# Changing a nanobody against a Streptomyces transposase

The target, an InsO family transposase from an unclassified Streptomyces, or possibly one domain of it: MRITGIEGRHLRRRKRTTVPDRIASPAPDLVQRVFHAGDLDEKWCGDITYVQVGGSWMYLACVLDICSRRVLGWSMASHMRTELVIDALNMAVATRGGSVTGVIFHADRGAQYTAAMFAQVCDGYGIRRSMGRVGSSYDNALAESFWQGLKRETMYQRLFTTMRQARLEIFQWLTYYNVRRRHSALNYLSPVEFEQQHLSAAKLAIAA

The starting nanobody: EVQLVESGGGLVQAGGSLRLSCVASGIDISDNLNAWYRQPPGNERDWVATIADGETEYADSVKGRFTVSRDNAKNTLYLQMNSLEPEDTATYYCWDDYKGIWGQGTLVTVSS

The two are predicted to dock like this:
Amino acid sequence: MRITGIEGRHLRRRKRTTVPDRIASPAPDLVQRVFHAGDLDEKWCGDITYVQVGGSWMYLACVLDICSRRVLGWSMASHMRTELVIDALNMAVATRGGSVTGVIFHADRGAQYTAAMFAQVCDGYGIRRSMGRVGSSYDNALAESFWQGLKRETMYQRLFTTMRQARLEIFQWLTYYNVRRRHSALNYLSPVEFEQQHLSAAKLAIAA
Amino acid sequence: EVQLVESGGGLVQAGGSLRLSCVASGIDISDNLNAWYRQPPGNERDWVATIADGETEYADSVKGRFTVSRDNAKNTLYLQMNSLEPEDTATYYCWDDYKGIWGQGTLVTVSS
């Protein structure tokens, strides 16, 4: 289903209801990738949402690290062309310093994520795509919690009247989310604090 | 076409000061959100400071020591860094939100 400007919220690609994991799941390794058991840059999640701005729409693509919940990259535009998600991915790669070979990038089936252009960018980075599969309960809850937090703390608090206002407030929220917003699932750390602690623990484990 | 070019990095002793510049071409940054990020050696690129609509915000680690500013006549973003510490050692990048573009980075090394 394509998103329309009139009923974007009602026509937003429905988040798939998480299919209950079956005992005979063929991919138990993905179920074991909880944020405390995994490592940074093992799996990233990409998704798109719409932001109402006056009588128009702005589209926001984000890339999150499943381990830390950190938003690694984002892009905001008045279109939903493949460049939207490519720009967010490019920002995520830059955030990680450019070397991301082996990352699994998960996204729902959307025209942007299945496009040949997106596949070529992923291939150039050594990123492996995972698309069109039913998400796990954990992956679905993480993405849903993220969007609900963003919308509740920005869009539902006030109506955006201009694209500039929307971009500014969303940028400020994404920065706040990464640096200051604490999560019970991260032992009350922010995503950046969690990454710093995770990297320090990894360095100590190597030295020992 | 659209380009951000950082400069002003270098080697400085702890307690010293440095001013970074980011010159934009092909885009007018005066109405945009601009930010500074930094990437310490072997680490991730972290947010440092933001300027938009005359408002500024700073990461806790740099508040009171760093000042972001913009000279619209020169289409240039600045980062004044005072009381530098070895932990400030990083490649510093400027960012403009219009097309989500980055500069090439400028290296700052703070020696103890």

The site is mostly helical. On the target, it includes hydrophobic M91, L168 and F171, polar Q172, acidic D87 and the arginines R70, R96, R164, R167 and R180. Numbering runs sequentially along each chain, without an antibody scheme.

None of these binders has been made or tested, so all structures and binding effects are predictions. The starting nanobody has no reliable modelled position on the target. Each round changes the best design so far and is compared with it.

## Round 1: Y98D/G100A

Problem: Is it true that Y98D/G100A leaves binding unaffected?

Solution: No, predicted binding rises, and the nanobody now settles into a definite position. In CDR3, D98 lies against target R167 and forms a salt bridge with it, while A100 rests on target D87. An acid suits an arginine, and alanine may stiffen the loop, but this round cannot divide the credit. Both changes are carried forward.

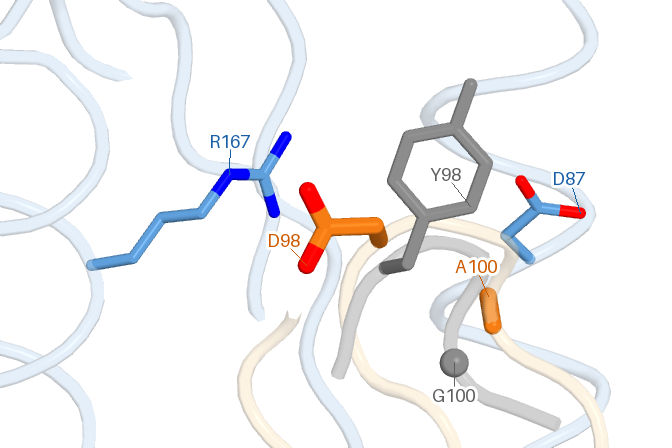
Y98D/G100A near target D87 and R167, with old side chains gray, new ones orange and target residues blue. In every panel, a dashed line is a polar contact in that particular model; the text goes by what most predictions agree on, which may be fewer bonds.

## Round 2: L33Y/D53E

Problem: Does binding get worse or better with L33Y/D53E?

Solution: Far worse, most likely. Beforehand, L33 in CDR1 sits against target L168 and F171, and D53 in CDR2 against target R164. Afterwards the model cannot place the binder reliably. Tyrosine may crowd that hydrophobic patch, though the pair alone cannot show which change is responsible. Neither is kept.

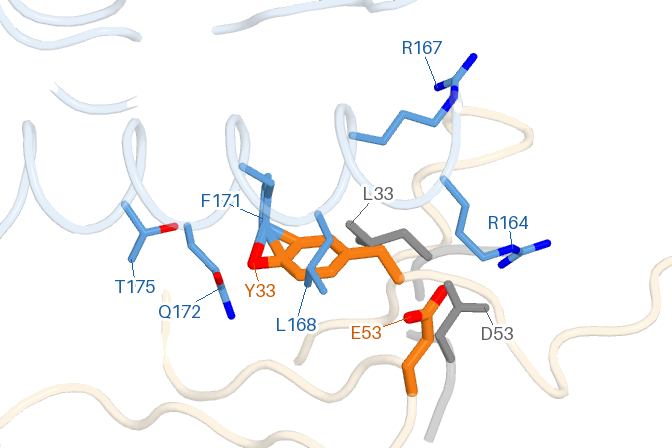
L33Y/D53E with target R164, R167, L168, F171, Q172 and T175.

## Round 3: D97N

Problem: Does D97N help or hurt?

Solution: Neither, by prediction, so D97 stays. This CDR3 aspartate forms a salt bridge with target R167 and touches target F171. Asparagine keeps the F171 contact and hydrogen-bonds to the R167 backbone instead. A similarly shaped polar group seems able to stand in for the charge.

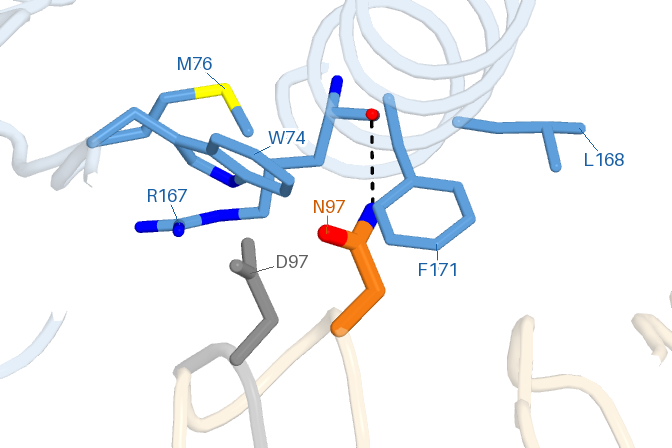
D97N with target W74, M76, R167, L168 and F171.

## Round 4: D98E

Problem: Is the D98E variant predicted to be the better binder?

Solution: No, it is predicted to be comparable, and D98 stays. The longer glutamate only grazes target R167 and loses the salt bridge. Its retained negative charge may still help, as may new contacts from binder W47 to target V179 and from the backbone of binder Y58 to target R180.

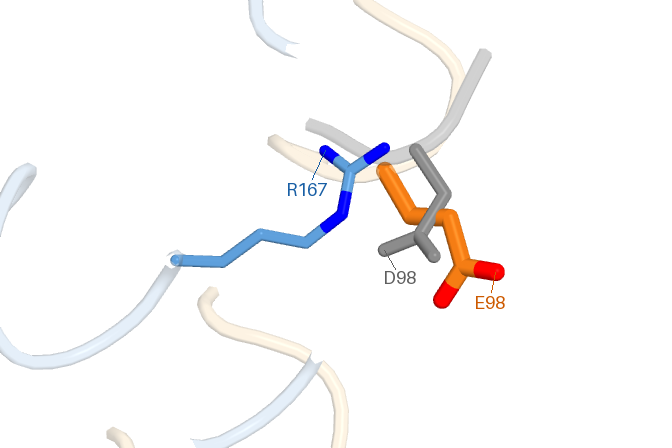
D98E beside target R167.

## Round 5: D53E/D97N

Problem: After D53E/D97N, how well does this binder bind?

Solution: Probably about as well as before. Where D53 leans on target R164, E53 just brushes it and target L168. N97 again trades the salt bridge for a hydrogen bond to the target R167 backbone, still touching F171. These conservative changes appear tolerated together, but neither is adopted.

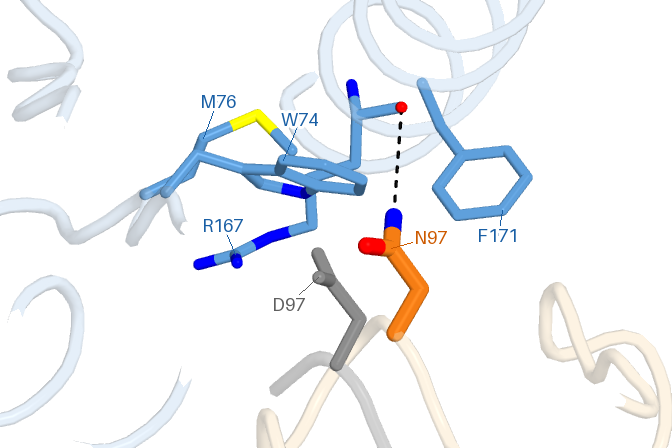
The D97N change of this pair, with target W74, M76, R167 and F171.

## Round 6: D53E

Problem: Is it true that D53E alone leaves binding unaffected?

Solution: Yes, predicted binding is essentially unaffected, and D53 stays. Glutamate loosens the contact with target R164 while keeping a negative charge nearby. Since this change is harmless alone, L33Y is the likely cause of the loss in round 2.

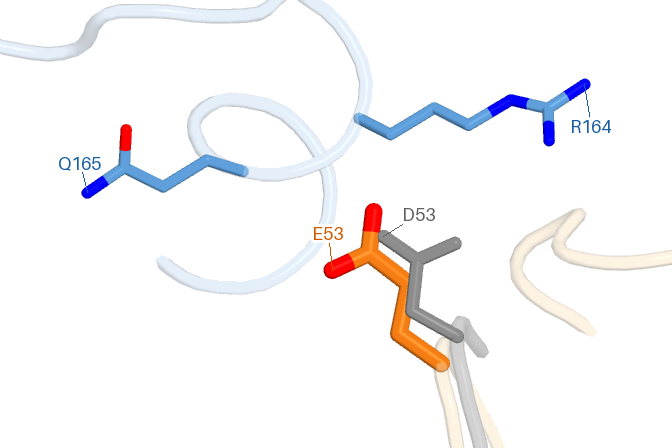
D53E beside target R164 and Q165.

## Round 7: D97S

Problem: Does binding get worse or better with D97S?

Solution: Much worse, most likely, and the change is dropped. With serine in place of the aspartate that meets target R167 and F171, no dependable binding position emerges. Asparagine is also uncharged yet tolerated, so serine's shorter reach is a likelier explanation than charge alone.

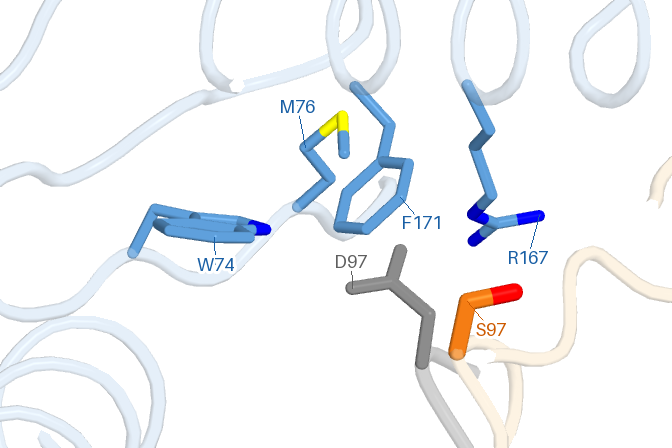
D97S with target W74, M76, R167 and F171.

## Round 8: D98Q

Problem: Does D98Q help or hurt?

Solution: It hurts predicted binding, so D98 stays. Glutamine gives up the salt bridge to target R167 and makes no lasting target contact. A new salt bridge from binder D31 to target R164 does not make up for it. The similarly sized glutamate is tolerated, which suggests that negative charge matters here.

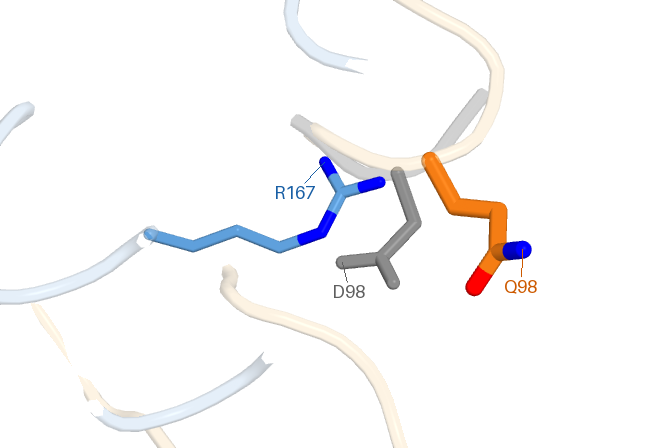
D98Q beside target R167.

## Round 9: D31W

Problem: Is the D31W variant predicted to be the better binder?

Solution: No, it is predicted to be worse and is set aside. D31 in CDR1 hardly reaches target R164, whereas W31 lies against it and adds a backbone hydrogen bond. Those contacts do not explain the decline, but losing an acid near an arginine might.

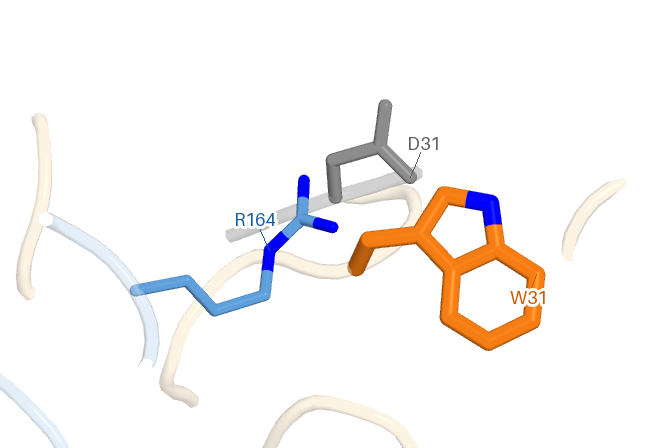
D31W beside target R164.

## Round 10: L33Q/E57S

Problem: After L33Q/E57S, how well does this binder bind?

Solution: Probably far less well than before, and neither change is kept. L33 starts against target L168 and F171, and E57 in CDR2 just skims target Q172. The variant cannot be placed with confidence. Polar glutamine plausibly suits the hydrophobic patch poorly, though E57S may contribute too.

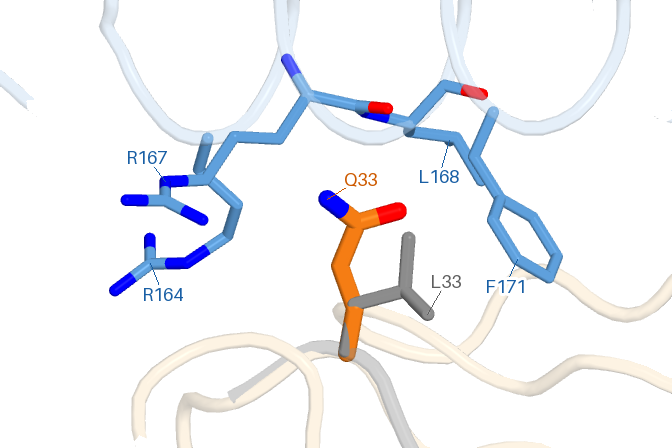
The L33Q change of this pair, with target R164, R167, L168 and F171.

## Round 11: D97Y

Problem: Is it true that D97Y leaves binding unaffected?

Solution: No, predicted binding drops sharply, so D97 stays. The modelled arrangement, including the aspartate's contacts with target R167 and F171, is no longer reliable. Tyrosine is probably too large where serine is too small, leaving aspartate and asparagine as the best fits tried.

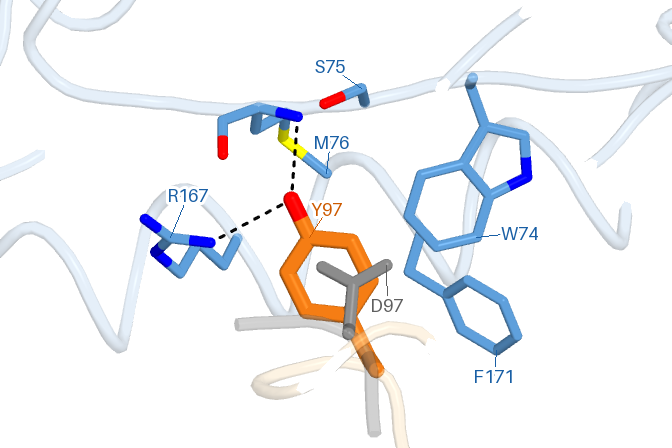
D97Y with target W74, S75, M76, R167 and F171.

## Round 12: E57Q

Problem: Does binding get worse or better with E57Q?

Solution: Better, most likely. Glutamine settles against target Q172, which glutamate only skims. Binder D31 also gains a salt bridge with target R164, and binder L33 reaches target R167. Removing the charge may make this side chain easier to tuck into the interface. E57Q is carried forward.

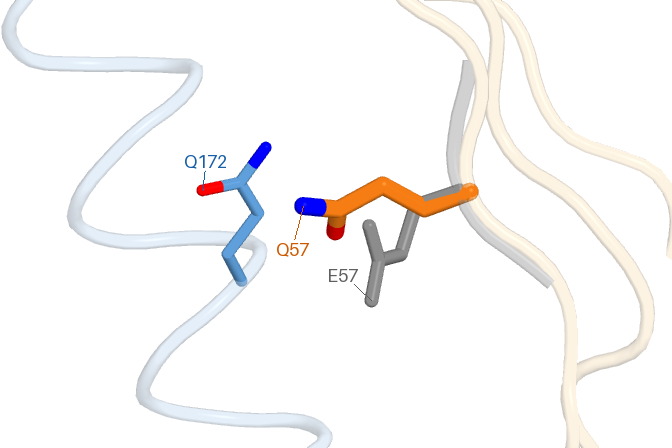
E57Q beside target Q172.

## Round 13: Q57L

Problem: Does Q57L help or hurt?

Solution: It helps greatly, by prediction, and is carried forward. Leucine rests on target Q172, as glutamine does. Binder E55 gains contact with target L168, while binder L33, Y37 and D53 lose links to target L168, F171 and R164, respectively. These shifts do not account for so large a gain, but a compact hydrophobic side chain may be cheaper to bury than an amide.

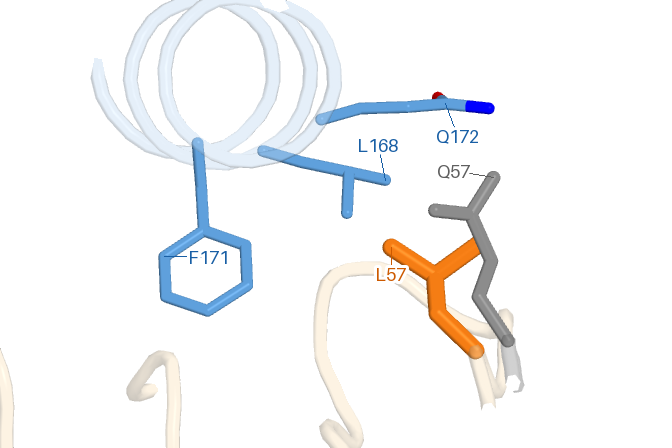
Q57L with target L168, F171 and Q172.

## Round 14: W95D

Problem: Is the W95D variant predicted to be the better binder?

Solution: No, it is predicted to be far worse, and W95 stays. This CDR3 tryptophan lies against target M91, and with aspartate the model finds no convincing placement. A small charged group is presumably a poor partner for methionine, and losing the ring may also unsettle the nanobody itself.

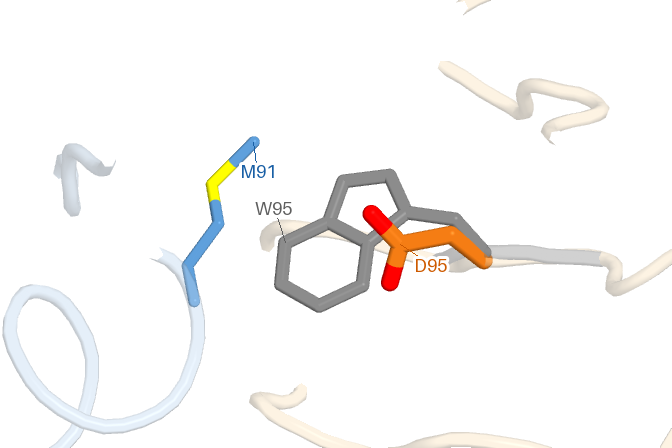
W95D beside target M91, with the variant laid onto the earlier design's pose.

## Round 15: L57Y

Problem: After L57Y, how well does this binder bind?

Solution: Probably much less well than before, so L57 stays. Tyrosine keeps the contact with target Q172 and even adds a hydrogen bond to it. Binder L33 regains target L168 as binder E55 loses it. The contacts do not explain the size of the drop, though the ring may be too bulky here.

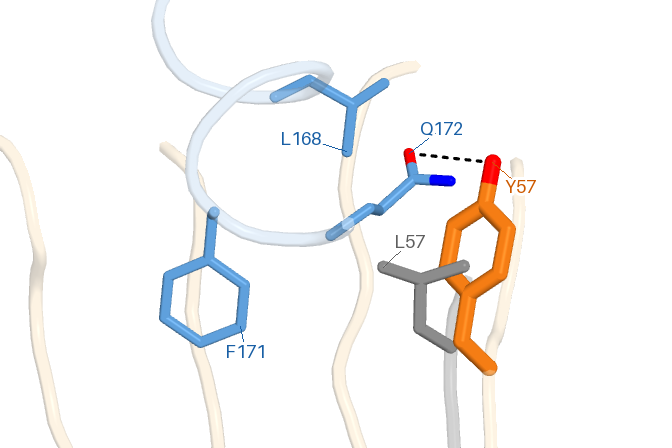
L57Y with target L168, F171 and Q172.

## Round 16: D53W

Problem: Is it true that D53W leaves binding unaffected?

Solution: No, predicted binding falls steeply, and D53 stays. Tryptophan extends aspartate's contact with target R164 to target L168, which binder A52 no longer touches. New contacts elsewhere, including a salt bridge from binder D46 to target R70, do not compensate. Since glutamate is tolerated, the added bulk or the lost charge may be to blame.

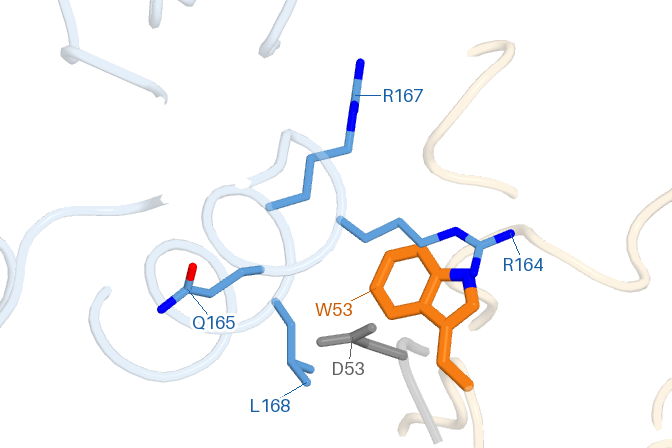
D53W with target R164, Q165, R167 and L168.

## Round 17: T50V

Problem: Does binding get worse or better with T50V?

Solution: Most likely neither, so T50 stays. In CDR2, threonine and valine both sit against target F171, which binder L57 now touches too. The two have nearly the same shape, suggesting that fit matters more here than the hydroxyl.

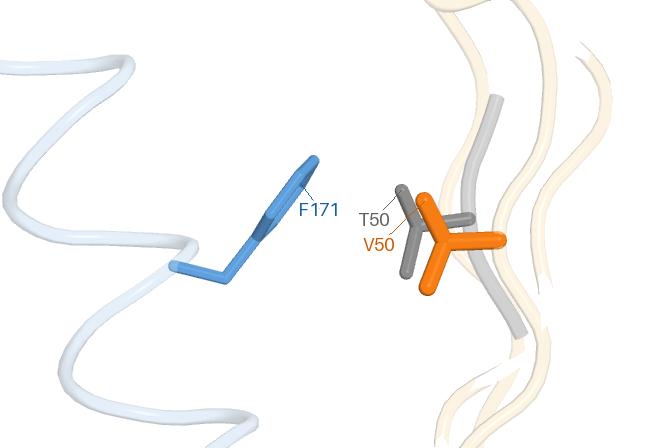
T50V beside target F171.

## The final design

The best design overall comes from round 13. It carries E57L/Y98D/G100A, has a confidently modelled interface and is predicted to bind far better than the start.

Its sequence: EVQLVESGGGLVQAGGSLRLSCVASGIDISDNLNAWYRQPPGNERDWVATIADGETLYADSVKGRFTVSRDNAKNTLYLQMNSLEPEDTATYYCWDDDKAIWGQGTLVTVSS

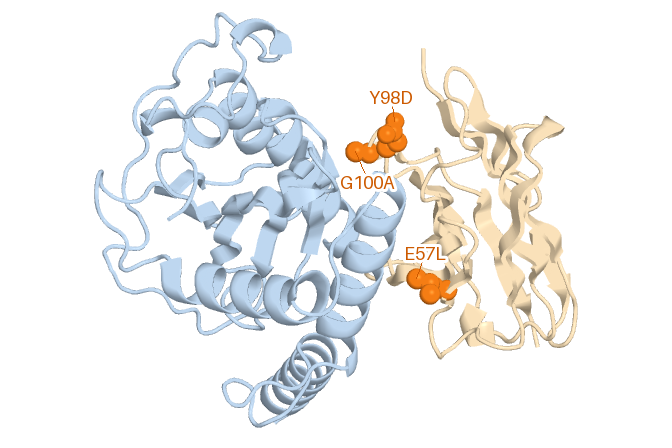
The whole final complex, with the target pale blue, the binder pale orange and side chains that differ from the start as orange spheres.

## What this target wants from a binder

The predictions favor hydrophobic contact along the target's helices. Binder L33, W47 and T50 surround target F171, with valine equally acceptable at 50. Binder W95 meets target M91, and A100 meets target D87. Against target Q172, leucine is the best side chain tried at 57.

They also favor acids near the target's arginines: aspartate or glutamate at 53 near R164 and at 98 near R167, and aspartate at 31 near R164. Position 97, facing R167, takes aspartate or the similarly shaped asparagine. In the final model, framework E44 forms salt bridges with target R70 and R96, and D60 with target R180, though no round changes either.

The predictions argue against large aromatics at 31, 33, 53, 57 and 97, as well as serine at 97, glutamine at 98 and aspartate at 95. Extra contacts alone are a poor guide, since W31, W53 and Y57 each add some while lowering predicted binding.